# Editing an antibody Fv against a glutaredoxin domain protein

The target was a glutaredoxin domain-containing protein from Hyphomicrobiales: MYASTYSPVVRRPQTADVAVYGSRWCGITMMVRRHLDRAGVPYRFIDWEAHPEARTQLEWIAGGRIGSPTVTIGGQVLVQPSLRELDWALSRAGYR

The starting binder was an antibody Fv: VH: QVQLQESGPGLVKPSQTLSLTCSFSGFSYSSGVSVSGWIRQPSGKGLEWLAYIRTDDSKDYNPSLKSRLTISKDTSKNQVSLKITSVTAADTAVYFCARRQILQRQYWGQGTLVTVSS VL: DIQMTQSTSSLSASVGDRVTITCRASQRIKNNVAWYQQKPGKAVKLLIYYASRLQSGVPSRFSGSGSGTDYTLTISSLQQEDFATYFCQQHQSQHTTFGQGTKLEIK

Modelled complex:
Amino acid sequence: MYASTYSPVVRRPQTADVAVYGSRWCGITMMVRRHLDRAGVPYRFIDWEAHPEARTQLEWIAGGRIGSPTVTIGGQVLVQPSLRELDWALSRAGYR
Amino acid sequence: QVQLQESGPGLVKPSQTLSLTCSFSGFSYSSGVSVSGWIRQPSGKGLEWLAYIRTDDSKDYNPSLKSRLTISKDTSKNQVSLKITSVTAADTAVYFCARRQILQRQYWGQGTLVTVSS
Amino acid sequence: DIQMTQSTSSLSASVGDRVTITCRASQRIKNNVAWYQQKPGKAVKLLIYYASRLQSGVPSRFSGSGSGTDYTLTISSLQQEDFATYFCQQHQSQHTTFGQGTKLEIK
Repeated sequence: MYASTYSPVVRRPQTADVAVYGSRWCGITMMVRRHLDRAGVPYRFIDWEAHPEARTQLEWIAGGRIGSPTVTIGGQVLVQPSLRELDWALSRAGYR
Repeated sequence: QVQLQESGPGLVKPSQTLSLTCSFSGFSYSSGVSVSGWIRQPSGKGLEWLAYIRTDDSKDYNPSLKSRLTISKDTSKNQVSLKITSVTAADTAVYFCARRQILQRQYWGQGTLVTVSS
Repeated sequence: DIQMTQSTSSLSASVGDRVTITCRASQRIKNNVAWYQQKPGKAVKLLIYYASRLQSGVPSRFSGSGSGTDYTLTISSLQQEDFATYFCQQHQSQHTTFGQGTKLEIK
């Protein structure tokens, strides 16, 4: 089982990087990833069971409670967002 | 390329307030989820963490110094600042700023010497 | 707070030597340990994070190990550019602390 710490992301000046942190086998994480895939939003997936240091870094750097999934959009952290919350944040970050 | 540059007074008299500023270049402060902060090193001694500030403005302070420390940021200027009140000779040190973005390189400035002397 | 102790303040070695530097935490920690290299007039450089993970761009002669309270940094074959001060950091707690440093000097 592979975890990708980086996928090729085509960065445009007006859009922020998107990352999804969490367990590959979490149902909510799978749902969020599928939603991003369908929307054509490029993102990195960080499987924190394969990369436990990533979970520790996120906890320390974000300074708060995290859970699978945690989505970052530029500097914004979304802990276990609903798809509506995710779409709202993506819209404000320059995605459709 | 990302660079951090400390700016400080060089010399401060005892009982005064020490003010430090860290300027980022190569990134804006708000380009990702990050923590930024200050570490100091007295001559011939180890490193001492002082304070951190995060993208969401949450802060942590070294509890032994917390009553004297204030950290702040100015995202429009890409700066993080630290104030230390009521300084003594024990506050003489090289002061470093540092920044960590999640799963990215950690960056440190080269440090600025601050001497507390009459 | 969790204290980090590097019992050796300085260490003499020659190019090509294998060097280990140790760091002890005052209580058990979950591998939330980083190692740094400091040279005079230079920015501090992260070498190892999460006790054993090599930071991108750091030569493979550097490695980290340990668990619980005892952590080590190893340089398998010293190079001229490796003479520096090395220190550990714990970030198990929000109140991060550093070891006192170990200066690695030419023999």

Every structure and outcome here was computed, and none was measured. Binder residues are marked VH or VL and numbered sequentially along each chain; residues with no chain label belong to the target.

The site centered on the target helix running from P52 to A62. VH surrounded its hydrophobic W60 and I61 and reached the strand residues Y21, T72 and V77. VL mostly met P52, E53 and T56, though VL H91 also lay against W60. Each mutant was built on the best design so far, called the working design.

## VH L103F and VL R53K

This mutant was predicted to preserve affinity, so neither edit was kept. In CDR-H3, VH L103 had rested against Y21, I46 and A54, with a backbone hydrogen bond to Q57. The larger phenylalanine reached A19 and R44 but gave up A54 and that bond. VL K53 still touched E53, without the arginine's salt bridge. Gains and losses may have cancelled.

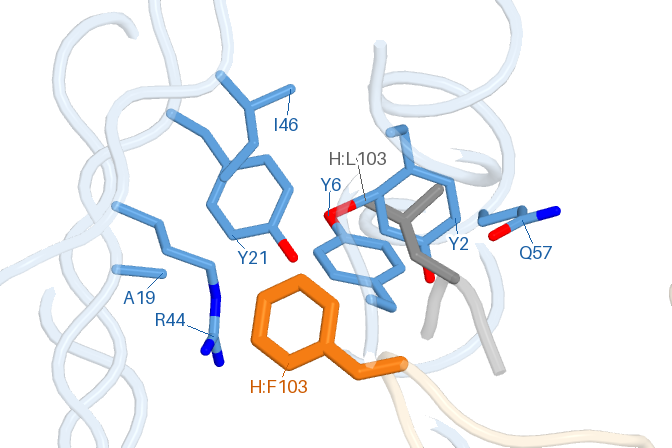
VH L103F near target Y21, R44, I46 and Q57, with the old side chain gray, the new one orange and target residues blue. The close-ups each come from a single predicted structure, whose polar contacts are dashed; only those that persist from model to model count as bonds in the text.

## VH S31R and VL S93R

Against the working design, these edits were predicted to leave binding about the same, and they were dropped. VH S31 had grazed G74, and arginine only brushed D17 and G74. VL S93 had no steady contact, while its replacement just reached W60. Both positions were probably too peripheral for the added charge to matter.

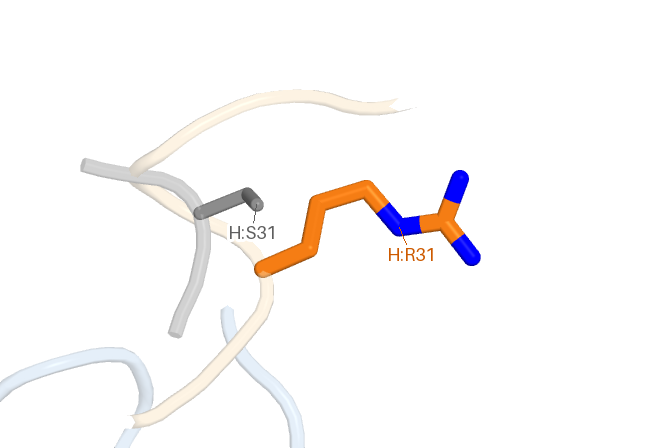
VH S31R, with no target residue close enough to draw.

## VH V33I and VH V35F

The binder carrying this pair underperformed the working design in modelled binding. In CDR-H1, VH V33 had sat against T72, G75 and V77, and VH V35 against W60 and I61. The mutant could not be placed reliably on the target. Crowding by the larger side chains was plausible, but there were no new contacts to confirm it.

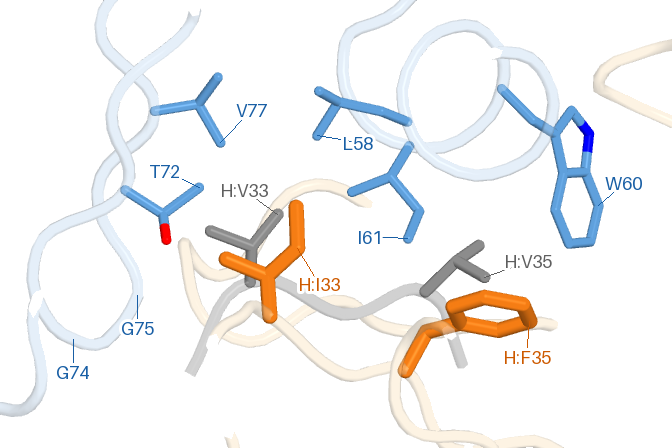
VH V33I and VH V35F with target W60, I61, T72 and V77.

## VH S30E and VL Y50L

For this mutant, expected binding was on par with the working design's, which stayed in place. VH position 30 skimmed G75 as either residue. VL Y50 had covered P52 and E53, whereas leucine kept only E53. The hydrogen bond from VL N32 to T56 and the contact between VL Y49 and E53 also went, suggesting some tolerance along this stretch of helix.

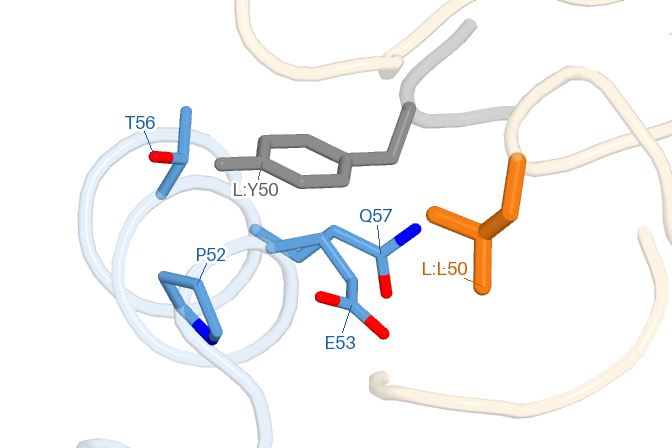
VL Y50L beside target P52, E53, T56 and Q57.

## VH R100Y and VL R53K

These edits were predicted to favor complex formation, and both entered the working design. VH R100 had leaned on W60 and I61, while tyrosine engaged only W60. VL K53 traded the E53 salt bridge for a glancing touch, and VH R54 stopped packing against I61.

Those losses did not explain the gain, though an aromatic ring may suit tryptophan better than a charged side chain does here. The earlier tie involving VL R53K hinted that the tyrosine mattered, but neither edit was tested alone.

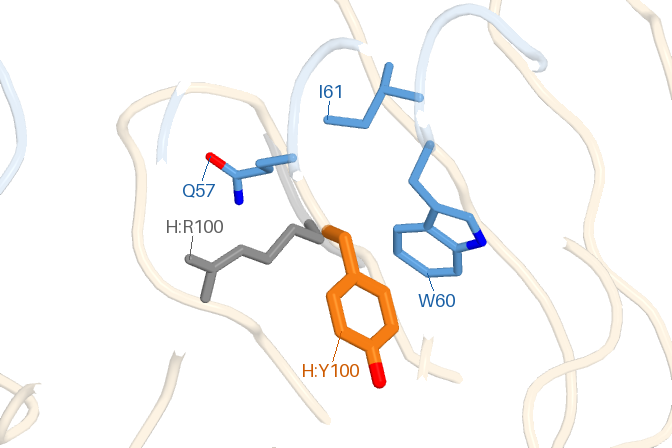
VH R100Y with target Q57, W60 and I61.

## VH Y100W and VL Y50P

This mutant's modelled grip was about as tight as before, so it was set aside. VH W100 stayed against W60, consistent with either aromatic ring fitting there. VL Y50 had by then spanned P52, E53 and T56, but proline retained only E53. VL N32 lost its hydrogen bond to T56, perhaps offset by VL Y49 meeting Q57 and VL T96 meeting W60.

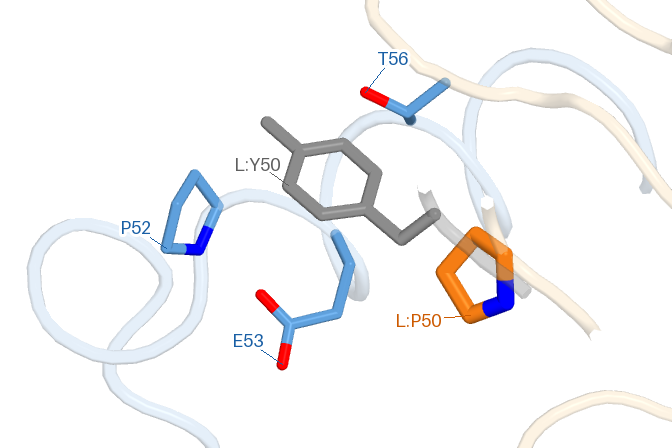
VL Y50P beside target P52, E53 and T56.

## VH Y52L and VL Y49N

This pair was computed to lower affinity. VH L52 still contacted W60, though without tyrosine's broad aromatic face. In the framework, VL Y49 had been touching Y2, and asparagine found no steady partner. VL Y50 also lost P52. New contacts from VH R54 to I61 and VL T96 to W60 apparently could not make up for removing the two rings.

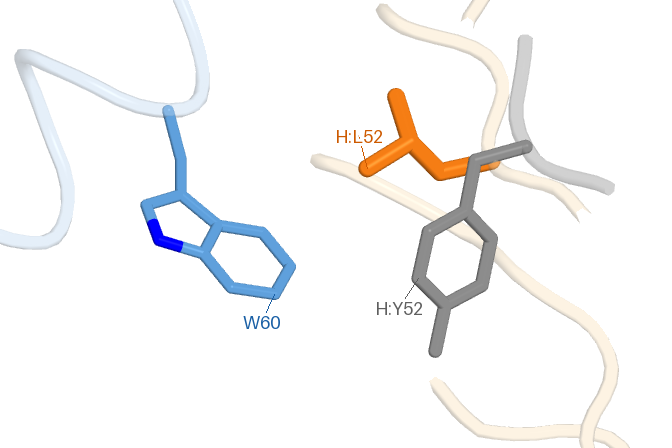
VH Y52L next to target W60.

## VH S34D and VH V35L

Compared with the working design, this mutant was predicted to be a better binder, and both edits were carried forward. VH position 34 only grazed I61, before and after. VH L35 kept valine's contacts with W60 and I61, while nearby VH V33 gained A62. Leucine's extra carbon may have filled this hydrophobic patch more snugly, or aspartate may have adjusted the loop; their contributions were not separated.

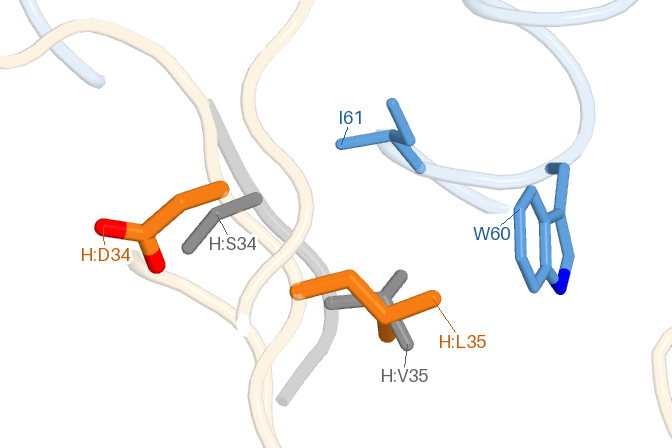
VH V35L and VH S34D with target W60 and I61.

## VH Y29Q and VH Y52L

With these edits, the binder fell short of the working design in predicted binding. VH position 29 made no steady contact as either residue. VH Y52 had lain against W60, which leucine now scarcely reached. VH L103 lost Y21, although VL T96 picked up W60. This second setback involving VH Y52L suggested that the ring was useful, though a companion edit was present both times.

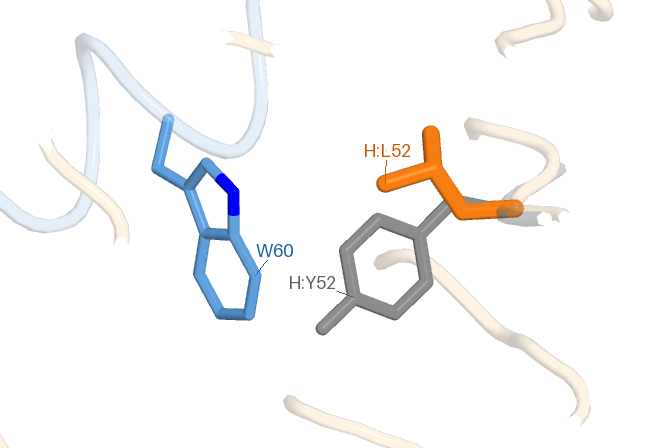
The VH Y52L edit and target W60.

## VH V33F and VH L103D

Binding was expected to roughly match the working design's, and neither edit was retained. VH F33 kept valine's contacts with I61, A62 and V77 but lost T72 and G75. VH D103 exchanged leucine's packing against Y21 and I46 for a salt bridge with R44, keeping its backbone bond to Q57.

VH Q101 and VH Q104 gained hydrogen bonds to the helix, while VH I102 lost L58 and VL Y50 lost T56. Polar contacts seemed to replace packing at little net cost.

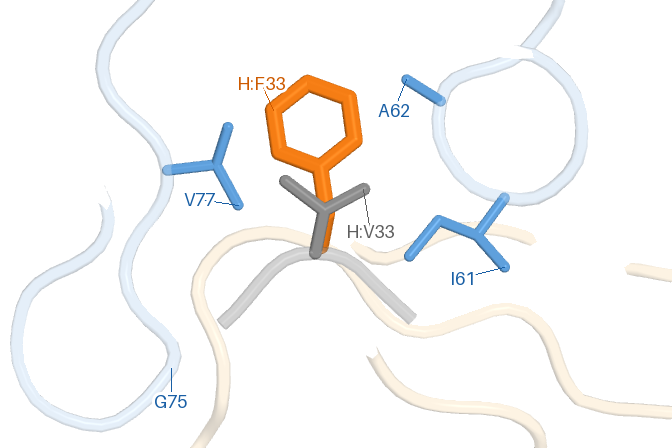
VH V33F with target I61, A62, G75 and V77, the old binder overlaid on the new pose.

## VL N32H and VL S56E

This mutant's predicted grip was looser than before. VL N32 had both touched and hydrogen-bonded to T56; histidine kept the touch without the bond. VL S56 had no steady partner, and glutamate merely brushed A3. The missing bond was an incomplete explanation, since earlier mutants had lost it and tied. Histidine's bulk or the added charge may also have mattered.

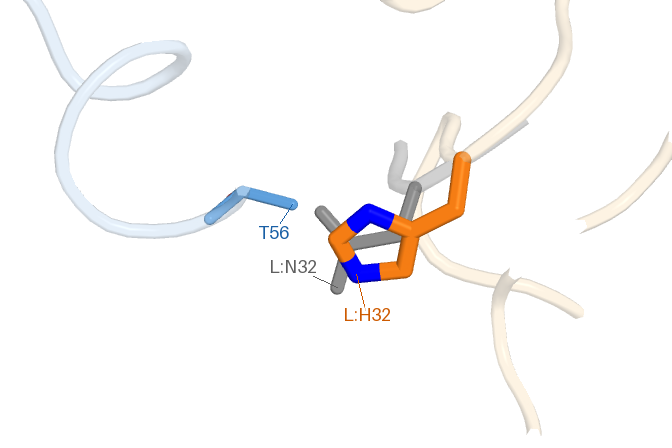
VL N32H beside target T56.

## VH Q101E and VH I102L

In the predictions, these edits favored complex formation, and both joined the working design. VH Q101 had only grazed I61, whereas VH E101 hydrogen-bonded to Q57 through its backbone. VH L102 kept isoleucine's hydrophobic partners, Y21, L58 and I61.

VH Q104 gained backbone and side-chain bonds to Q57, VH L103 swapped Y21 for R44, and VL Y50 lost T56. Since glutamate formed no salt bridge with the target, the pair may have worked by seating CDR-H3 better around Q57.

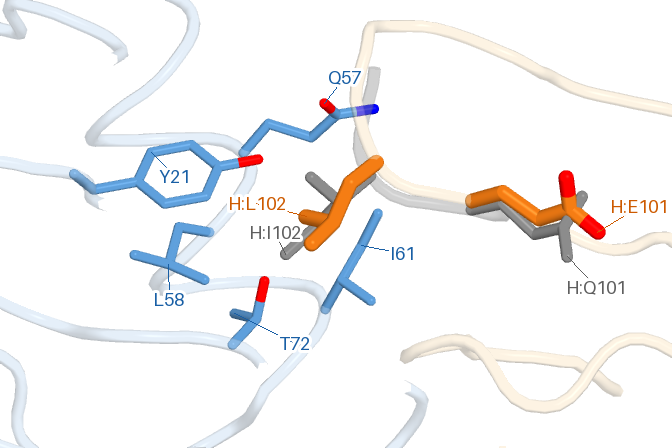
VH I102L and VH Q101E with target Y21, Q57, L58 and I61.

## VH E101D and VL Y50R

This mutant was predicted to lower affinity sharply. VH E101 had supplied a backbone bond to Q57, and VL Y50 had covered P52 and E53. No reliable bound arrangement emerged, leaving the cause uncertain. Leucine and proline had been tolerated at VL position 50, so losing tyrosine alone seemed insufficient. Arginine may have fitted poorly, or the shorter aspartate may have unsettled CDR-H3.

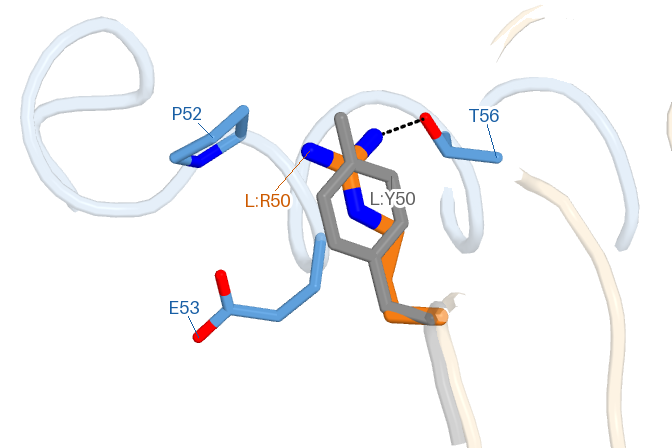
VL Y50R with target P52, E53 and T56.

## VH L103I and VL N32H

Against the working design, these edits were predicted to make a far poorer binder. VH L103 had contacted Y2 and R44 and bonded to Q57 through its backbone. Isoleucine instead lay against Q57 and W60, and the binder shifted on the target. VH V33 lost T72 and G75, VH Y100 lost I61, and VL H32 again touched T56 without a hydrogen bond.

Unlike the phenylalanine and aspartate tolerated earlier, isoleucine branches next to the backbone, which may have distorted the loop. VL N32H, however, had already featured in one setback.

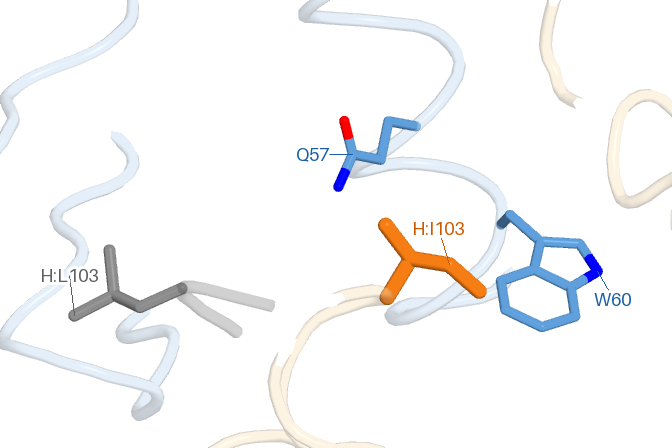
VH L103I with target Q57 and W60, the old binder overlaid on the new pose.

## VH R54T and VH L102N

The binder carrying these edits fell far below the working design in modelled binding. VH R54 had hydrogen-bonded to the backbone of W60 and I61 and rested against A62 and G63. VH L102 had nestled among Y21, L58 and I61. The mutant's placement was too uncertain to read contacts from. Threonine probably lacked the reach to cap the helix end, and asparagine would have put a polar amide in a hydrophobic patch.

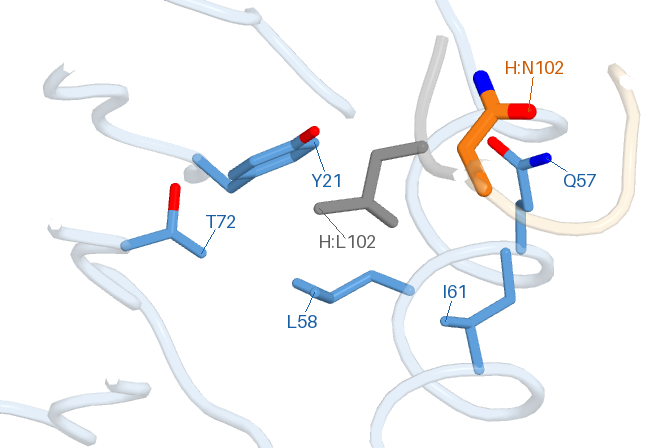
VH L102N with target Y21, L58 and I61, the mutant overlaid on the earlier design's pose.

## The final design

The best design combined VH S34D, VH V35L, VH R100Y, VH Q101E, VH I102L and VL R53K. It was predicted to bind far better than the start, with a confidently modelled interface.

Its sequence was: VH: QVQLQESGPGLVKPSQTLSLTCSFSGFSYSSGVDLSGWIRQPSGKGLEWLAYIRTDDSKDYNPSLKSRLTISKDTSKNQVSLKITSVTAADTAVYFCARYELLQRQYWGQGTLVTVSS VL: DIQMTQSTSSLSASVGDRVTITCRASQRIKNNVAWYQQKPGKAVKLLIYYASKLQSGVPSRFSGSGSGTDYTLTISSLQQEDFATYFCQQHQSQHTTFGQGTKLEIK

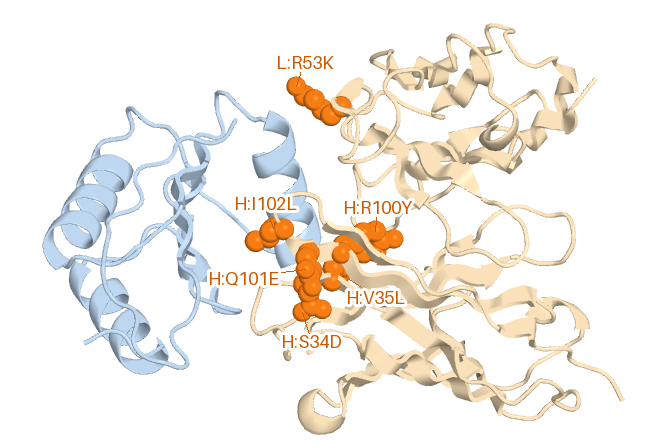
The final complex, with the target pale blue, the binder pale orange and side chains that differ from the start as orange spheres.

## What this target wants from a binder

The predictions favored enclosing W60 and I61, with aromatic rings at VH 52 and VH 100 and medium-sized aliphatic side chains at VH 35 and VH 102. Hydrogen bonds framed that core: VH R54 reached the backbone at the helix end, VH E101, VH L103 and VH Q104 held Q57, and VL N32 met T56. The salt bridge from VL 53 to E53 appeared dispensable, and VL 50 and VH 103 accepted some quite different residues.

Because edits came in pairs, the warnings remained tentative. The predictions disfavored enlarging VH 33 and VH 35 together, and mutants carrying leucine at VH 52 or histidine at VL 32. They weighed most heavily against the pairs that shortened VH 101, put a beta-branched residue at VH 103, or made VH 102 polar while removing the arginine at VH 54.